Mutational analysis of a nanobody against a plant leucine-rich repeat protein

The target is a leucine-rich repeat-containing N-terminal plant-type domain-containing protein from Brassicaceae, or possibly one domain of it, with the sequence: MSSPQLSKLDFSYNDFSGHIFQGLGRCLRLSVLRAGFNNLSGEIPSDIYNLSKLEQLFLPANQLTGKIDNNITRLKKLTSLELYFNHLEGEIPMDIGKLSSLQLHINNLTGLRALAF

The starting binder is a 126-residue nanobody (VHH): QVQLQESGGGLVMTGGSLRLSCAVSGRTSNIALFAWFRQAPGKEREFVSGMRRKNGAIYSADSVKDRFTISRDKTKNTVYLQMNSLKPEDTAVYYCAAIVREYDYSTGILDPYWYWGQGTQVTVSS

In silico complex, binder last:
Amino acid sequence: MSSPQLSKLDFSYNDFSGHIFQGLGRCLRLSVLRAGFNNLSGEIPSDIYNLSKLEQLFLPANQLTGKIDNNITRLKKLTSLELYFNHLEGEIPMDIGKLSSLQLHINNLTGLRALAF
Amino acid sequence: QVQLQESGGGLVMTGGSLRLSCAVSGRTSNIALFAWFRQAPGKEREFVSGMRRKNGAIYSADSVKDRFTISRDKTKNTVYLQMNSLKPEDTAVYYCAAIVREYDYSTGILDPYWYWGQGTQVTVSS
Repeated sequence: MSSPQLSKLDFSYNDFSGHIFQGLGRCLRLSVLRAGFNNLSGEIPSDIYNLSKLEQLFLPANQLTGKIDNNITRLKKLTSLELYFNHLEGEIPMDIGKLSSLQLHINNLTGLRALAF
Repeated sequence: QVQLQESGGGLVMTGGSLRLSCAVSGRTSNIALFAWFRQAPGKEREFVSGMRRKNGAIYSADSVKDRFTISRDKTKNTVYLQMNSLKPEDTAVYYCAAIVREYDYSTGILDPYWYWGQGTQVTVSS
């Protein structure tokens, strides 16, 4: 988890529950974090926003709550953000357009239109 | 690899009920999620309700969450959408969909892949 060599982590399509591990922000080489289609709950931990090399955040089909933190804009290399099929609330941060390469698939269940393509 | 066939659409009065069925066949073990979408004339296709195959977790659009219920009969490989208290704005073609885990050999990742049925018309009259 906190290995300095870890660049890609994918444990999608399992039965993991509980909160997203709070220490993932220490995996500074991480470019891909995929944990979609689990039973994860709680909010996205704020230390995720320390992952300056992160290109993909794939967390759809969990039980995640809370809002998308405006610190998402610190992830300057982010190209894919997929959060559909969760219980996220609130508005998409206004500054998210500063992530010029981002392909965005976010919903509060109602934003699933990005998947209906 | 996965085939979806909807049935049960038709004409119903405002306030009435209708139950849609989706027969699922093919390589069903790779399905991660079942869903219903709908598309009204002149509008984009929109999400209605979905269910995780493995643990049964349910997701519903706010506009239908108190009136529509997704369910599944594992023995018949059939997914249902029970629609109650129907309104004229529910008039649409309803599509069954499934997200399948597909291995992408170029990336080494299981990516979500969408399969769609042909749709069934639901018309709610006043």

Residues are numbered sequentially along each chain, without an antibody numbering scheme. The site combines target strands, bearing D10, V32, R34 and F58, with loops that present the aromatic Y13, F37 and F85 and the acidic D15. The binder's CDR1 lies against these loop aromatics, CDR2 forms hydrogen bonds along the loops, and CDR3 reaches across to the strands.

All structures and effects on binding come from computational prediction and scoring, not from measurement. Each trial mutates the best design so far, called the template, and is compared with it.

1. R101K replaces a CDR3 arginine that rests against target Y13. The variant is predicted to bind more tightly and becomes the template. Lysine keeps both the positive charge and the contact with Y13. Its slimmer end may fit better beside the ring, although the contacts alone do not explain the gain.

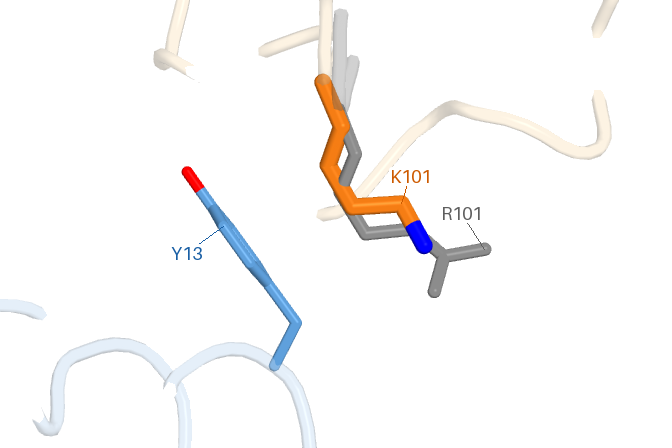
R101K beside target Y13, with the old side chain in gray, the new one in orange and target residues in blue. Only one of the repeated predictions is pictured each time, with dashes for its possible hydrogen bonds; the discussion ignores those that don't recur across predictions.

2. K101R/Y105E/W114F alters three CDR3 residues: K101 touches target Y13, Y105 has no lasting contact, and W114 lies against target F85. The result is far inferior by the score. F114 no longer holds contact with F85, and binder Y59 and L110 each lose a backbone hydrogen bond, while N55 gains a bond to target N39. The smaller ring is a plausible cause, but its effect cannot be separated from the new charge at 105 or the reversal of trial 1.

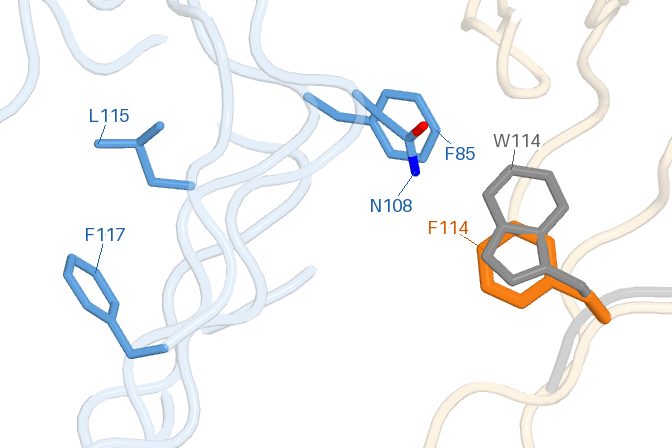
W114F with target F85, N108, L115 and F117.

3. K54R exchanges the CDR2 lysine that forms a salt bridge with target D15. Predicted binding is essentially unchanged, and the template is kept. Arginine makes the same bridge, suggesting that either cation suits this position.

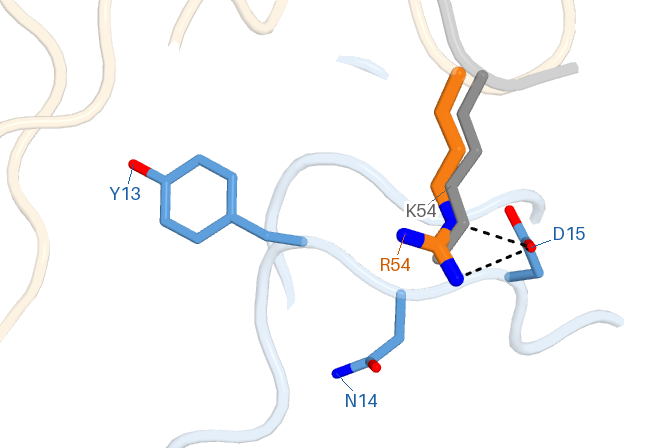
K54R with target Y13, N14 and D15.

4. K54L puts an uncharged side chain in place of that same partner of target D15. The variant is level with the template by the score and is not adopted. Leucine makes no persistent contact, so the salt bridge appears to contribute little, perhaps because pairing the charges barely repays the cost of desolvating them.

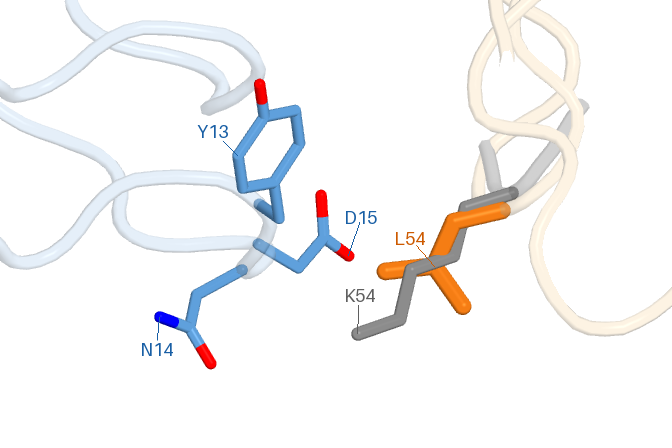
K54L near target Y13, N14 and D15.

5. L110S shortens a CDR3 residue that lies against target Y13 and forms backbone hydrogen bonds with Y13 and R34. The mutation is predicted neither to stabilize nor to destabilize the complex, and leucine stays. Serine preserves all these interactions, which suggests that the main chain matters more here than side-chain bulk.

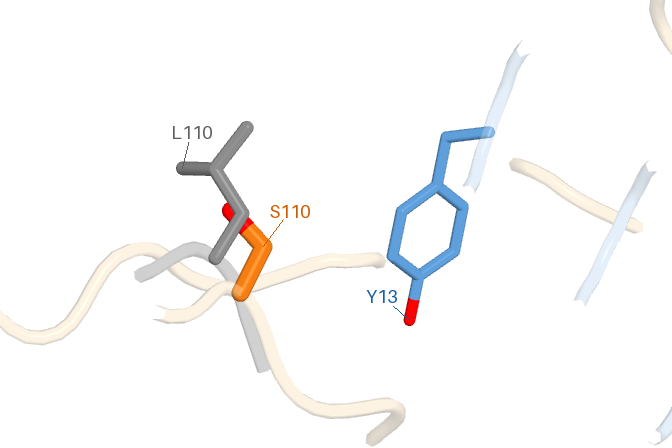
L110S beside target Y13.

6. S29F/D111E changes a CDR1 serine with no regular target contact and the CDR3 aspartate paired with target R34. The score hardly moves, leaving the template as it is. F29 finds no partner and E111 retains the salt bridge, although binder Y59 and L110 each lose a backbone hydrogen bond. The flexible target arginine seems to accept an acid of either length.

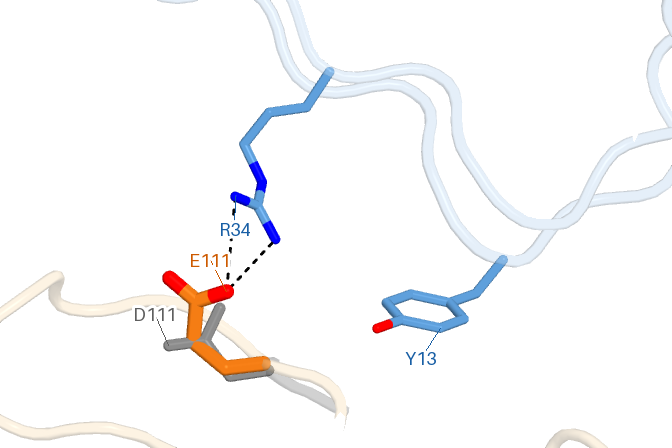
D111E with target Y13 and R34.

7. D111Q/P112V replaces the acid paired with target R34 and the proline resting on target F58. This variant is predicted to bind far more weakly. It cannot be placed reliably on the target, so its contacts are unknown. Loss of the charge, loss of proline's restraint on the loop, or both could be responsible.

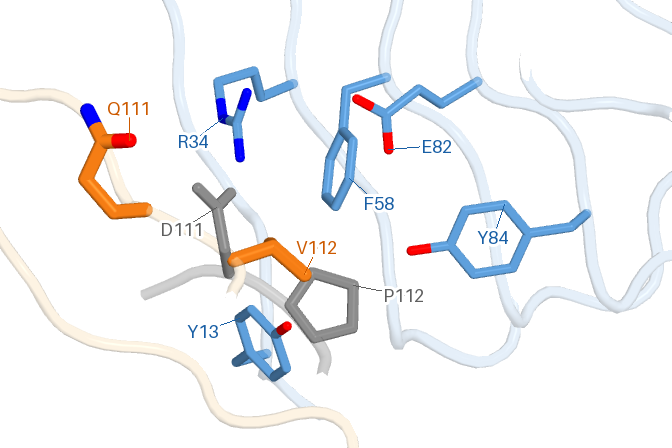
D111Q/P112V with target Y13, R34, F58, E82 and Y84.

8. N55K/K101H/P112L mutates residues that respectively graze target N39, touch Y13 and rest on F58. Together the mutations are predicted to destabilize the complex severely, and no dependable binding geometry emerges. Removal of the proline is shared with trial 7, which casts suspicion on it without clearing the other changes.

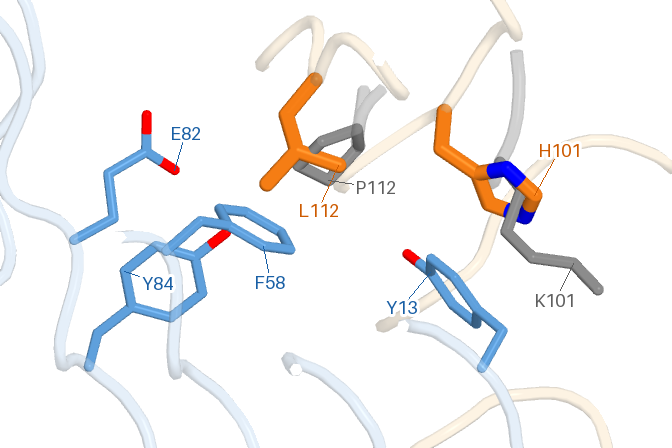
K101H/P112L with target Y13, F58, E82 and Y84.

9. L33Q/Y59M/L110E involves all three CDRs. L33 sits against target F37 and F85, and L110 against target Y13. Y59 contacts target A61, F85, N86 and H87, with hydrogen bonds to Q63 and the backbone of N62 and F85. By the score the variant is greatly inferior, and its placement is uncertain. A polar amide probably suits the two phenylalanines poorly, and methionine lacks tyrosine's ring and hydroxyl, but no single mutation can be blamed.

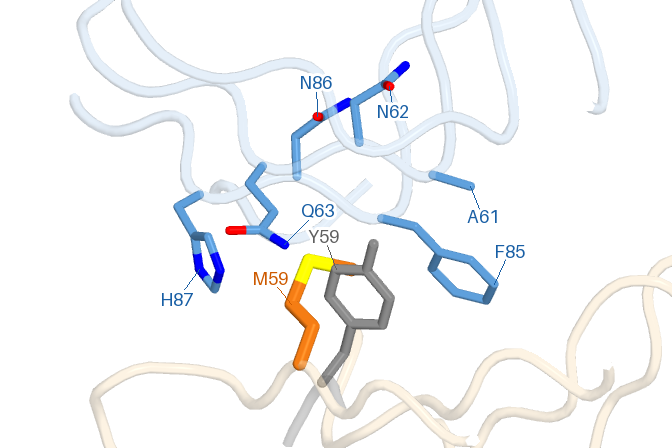
Y59M among target A61, N62, Q63, F85, N86 and H87.

10. L33R/K101R/L110I changes the leucine against target F37 and F85, along with two residues touching target Y13. Much weaker binding is predicted, again without a trustworthy arrangement of the chains. Since R101 is compatible with the starting complex and position 110 tolerates serine, the likeliest cause is the charge introduced at 33, against a hydrophobic patch.

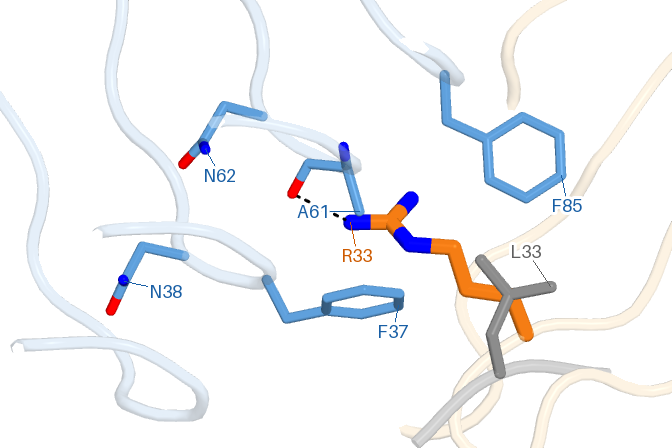
L33R with target F37, N38, A61, N62 and F85.

11. I109Y/Y113K replaces a CDR3 isoleucine that touches only target R34 and a tyrosine with no sustained contact. The pair is predicted to stabilize the complex, and both mutations enter the template. Y109 extends over target D10, V32 and R34, whereas K113 has no regular partner. Broader coverage of the strands by the ring is the probable explanation, though an indirect effect of K113 remains possible.

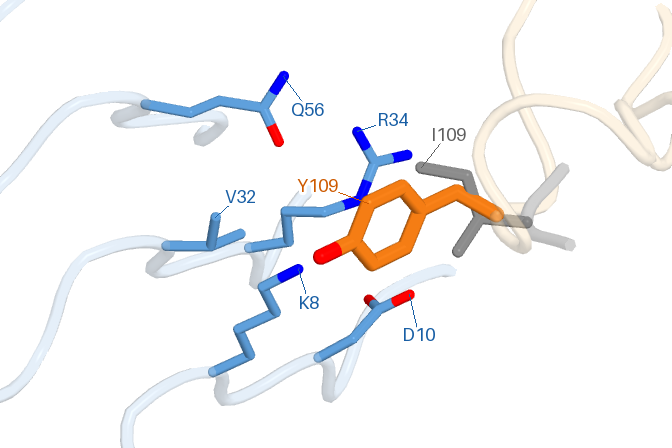
I109Y with target K8, D10, V32, R34 and Q56.

12. K54R/L110Y/D111E alters the residues bridging to target D15 and R34 and the leucine beside target Y13. The combination is superior by the score and is carried forward whole. Both salt bridges persist, and Y110 keeps the contact with Y13 and the backbone hydrogen bonds. K54R and D111E appear in earlier neutral trials, so an aromatic partner for Y13 may supply the gain, but the contacts show nothing new to confirm this.

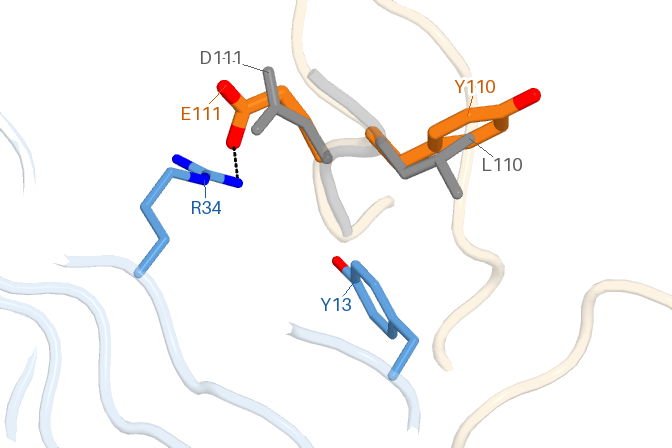
L110Y/D111E with target Y13 and R34.

13. R52K/R54L/N55R redistributes charge in CDR2. R52 lies against target F37 and N38 and hydrogen-bonds to their backbone and that of N14; R54 pairs with target D15, and N55 brushes target D15 and N39. Predicted binding stays about the same, and the template stands. K52 bonds to target N39 and the backbone of N38 and A61, while R55 takes over the D15 bridge that L54 gives up. These replacements may offset the losses, which include the bond from binder Y59 to target Q63.

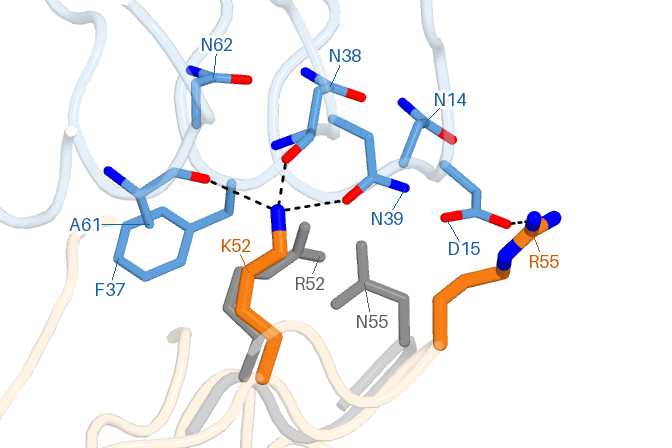
R52K/N55R with target N14, D15, F37, N38, N39 and A61.

14. K101Y/Y109I replaces the lysine on target Y13 and reverts the tyrosine covering target D10, V32 and R34. The variant is predicted to bind much more weakly. Y101 touches target S12, Y13 and F37, but I109 reaches only R34, and the binder shifts. Its R52, Y59 and Y110 all lose interactions, although N55 gains one. Reduced strand coverage and displacement by the bulky ring at 101 may both contribute; more contacts at one residue need not improve the whole interface.

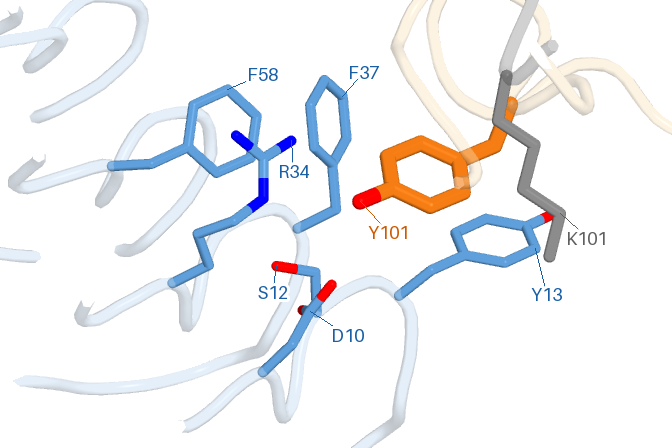
K101Y with target D10, S12, Y13, R34, F37 and F58.

15. K101L/P112T changes the lysine on target Y13 and the proline, which now contacts target F37 as well as F58. Strong destabilization is predicted. L101 still touches Y13, while T112 keeps F37 and bonds to target Y84 but leaves F58. Despite some gains elsewhere, binder A32 and I99 lose contact with target Y13 and F37, respectively. A new hydrogen bond apparently cannot replace the proline's fit, although the lost charge at 101 may also matter.

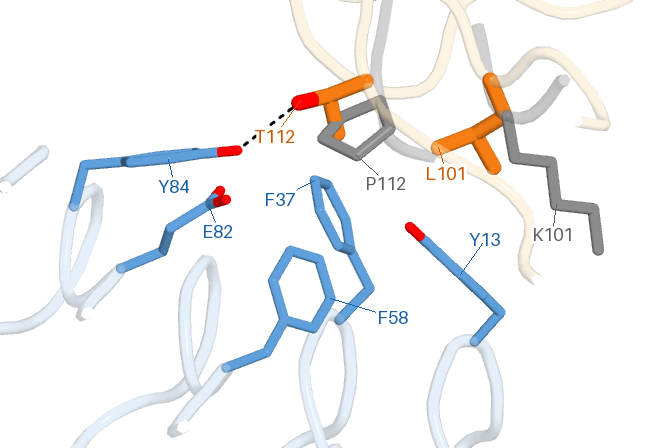
K101L/P112T with target Y13, F37, F58, E82 and Y84.

16. I58V/Y59W/Y109F mutates an isoleucine that skims target H87, the tyrosine among target A61, F85 and H87, and the tyrosine over the strands. The variant is equivalent by the score and is not retained. V58 remains marginal. W59 keeps the bonds to the target backbone, trades H87 for N86 and loses the bond to Q63; binder R52 also loses a hydrogen bond. F109 covers the same residues as tyrosine, suggesting that the ring matters more than its hydroxyl.

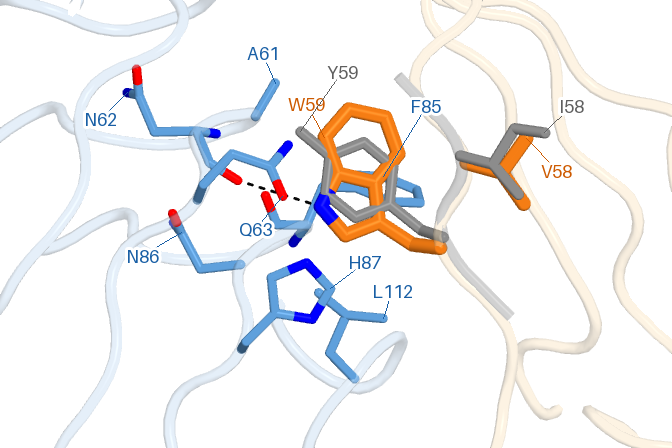
I58V/Y59W with target A61, N62, Q63, F85, N86 and H87.

17. R52M/K101R/Y110L replaces the arginine bonded to the target's loop backbone and restores the starting residues at two positions touching target Y13. No appreciable change in binding is predicted, and the template remains. M52 lies against target F37 and A61 without hydrogen bonds, while R101 and L110 preserve the existing contacts. Nonpolar packing at 52 may compensate for the reversions, or the preferences at 101 and 110 may depend on their surroundings.

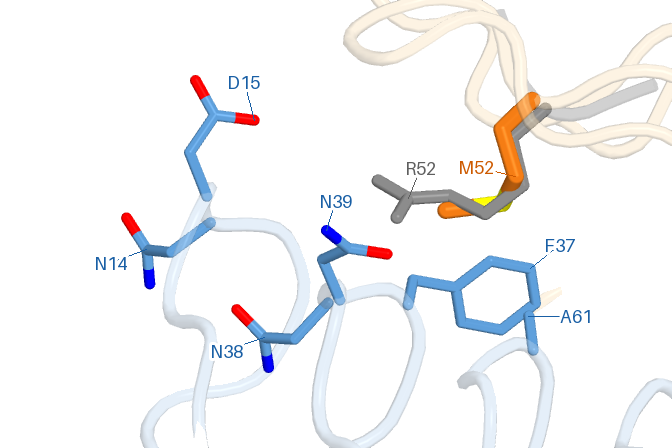
R52M with target N14, D15, F37, N38, N39 and A61.

The best design is that of trial 12, which carries K54R/R101K/I109Y/L110Y/D111E/Y113K. Its interface is modelled with confidence, and it is predicted to bind far more tightly than the starting nanobody. Its sequence is: QVQLQESGGGLVMTGGSLRLSCAVSGRTSNIALFAWFRQAPGKEREFVSGMRRRNGAIYSADSVKDRFTISRDKTKNTVYLQMNSLKPEDTAVYYCAAIVKEYDYSTGYYEPKWYWGQGTQVTVSS

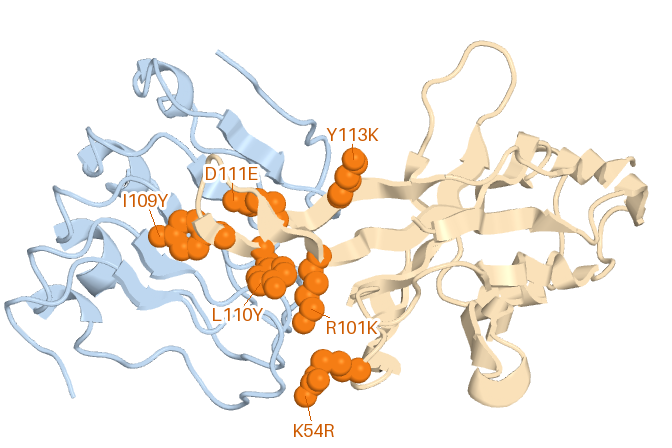
The final complex, with the target in pale blue, the binder in pale orange and side chains that differ from the start as orange spheres.

The predictions favor a binder that covers the target's aromatic residues with nonpolar side chains. Binder A32, L33, F47, I99, P112 and W114 together meet target Y13, F37, F58 and F85. An aromatic residue able to donate a hydrogen bond suits binder position 59, and a ring at 109 extends the interface over target D10, V32 and R34. Either acid serves at 111, opposite target R34. Lysine at 101 is the only improvement isolated by a single mutation, though arginine is tolerated in one combination. Tyrosine may help at 110, where smaller residues also keep the backbone bonds. Positions 52 and 54 are more permissive, and the bridge to target D15 appears dispensable.

The predictions disfavor variants with a polar or charged residue at 33, a replacement for P112, a neutral residue at 111, methionine at 59, a smaller ring at 114, or histidine, tyrosine or leucine at 101. Each of these appears only alongside other mutations, so its individual cost remains an inference.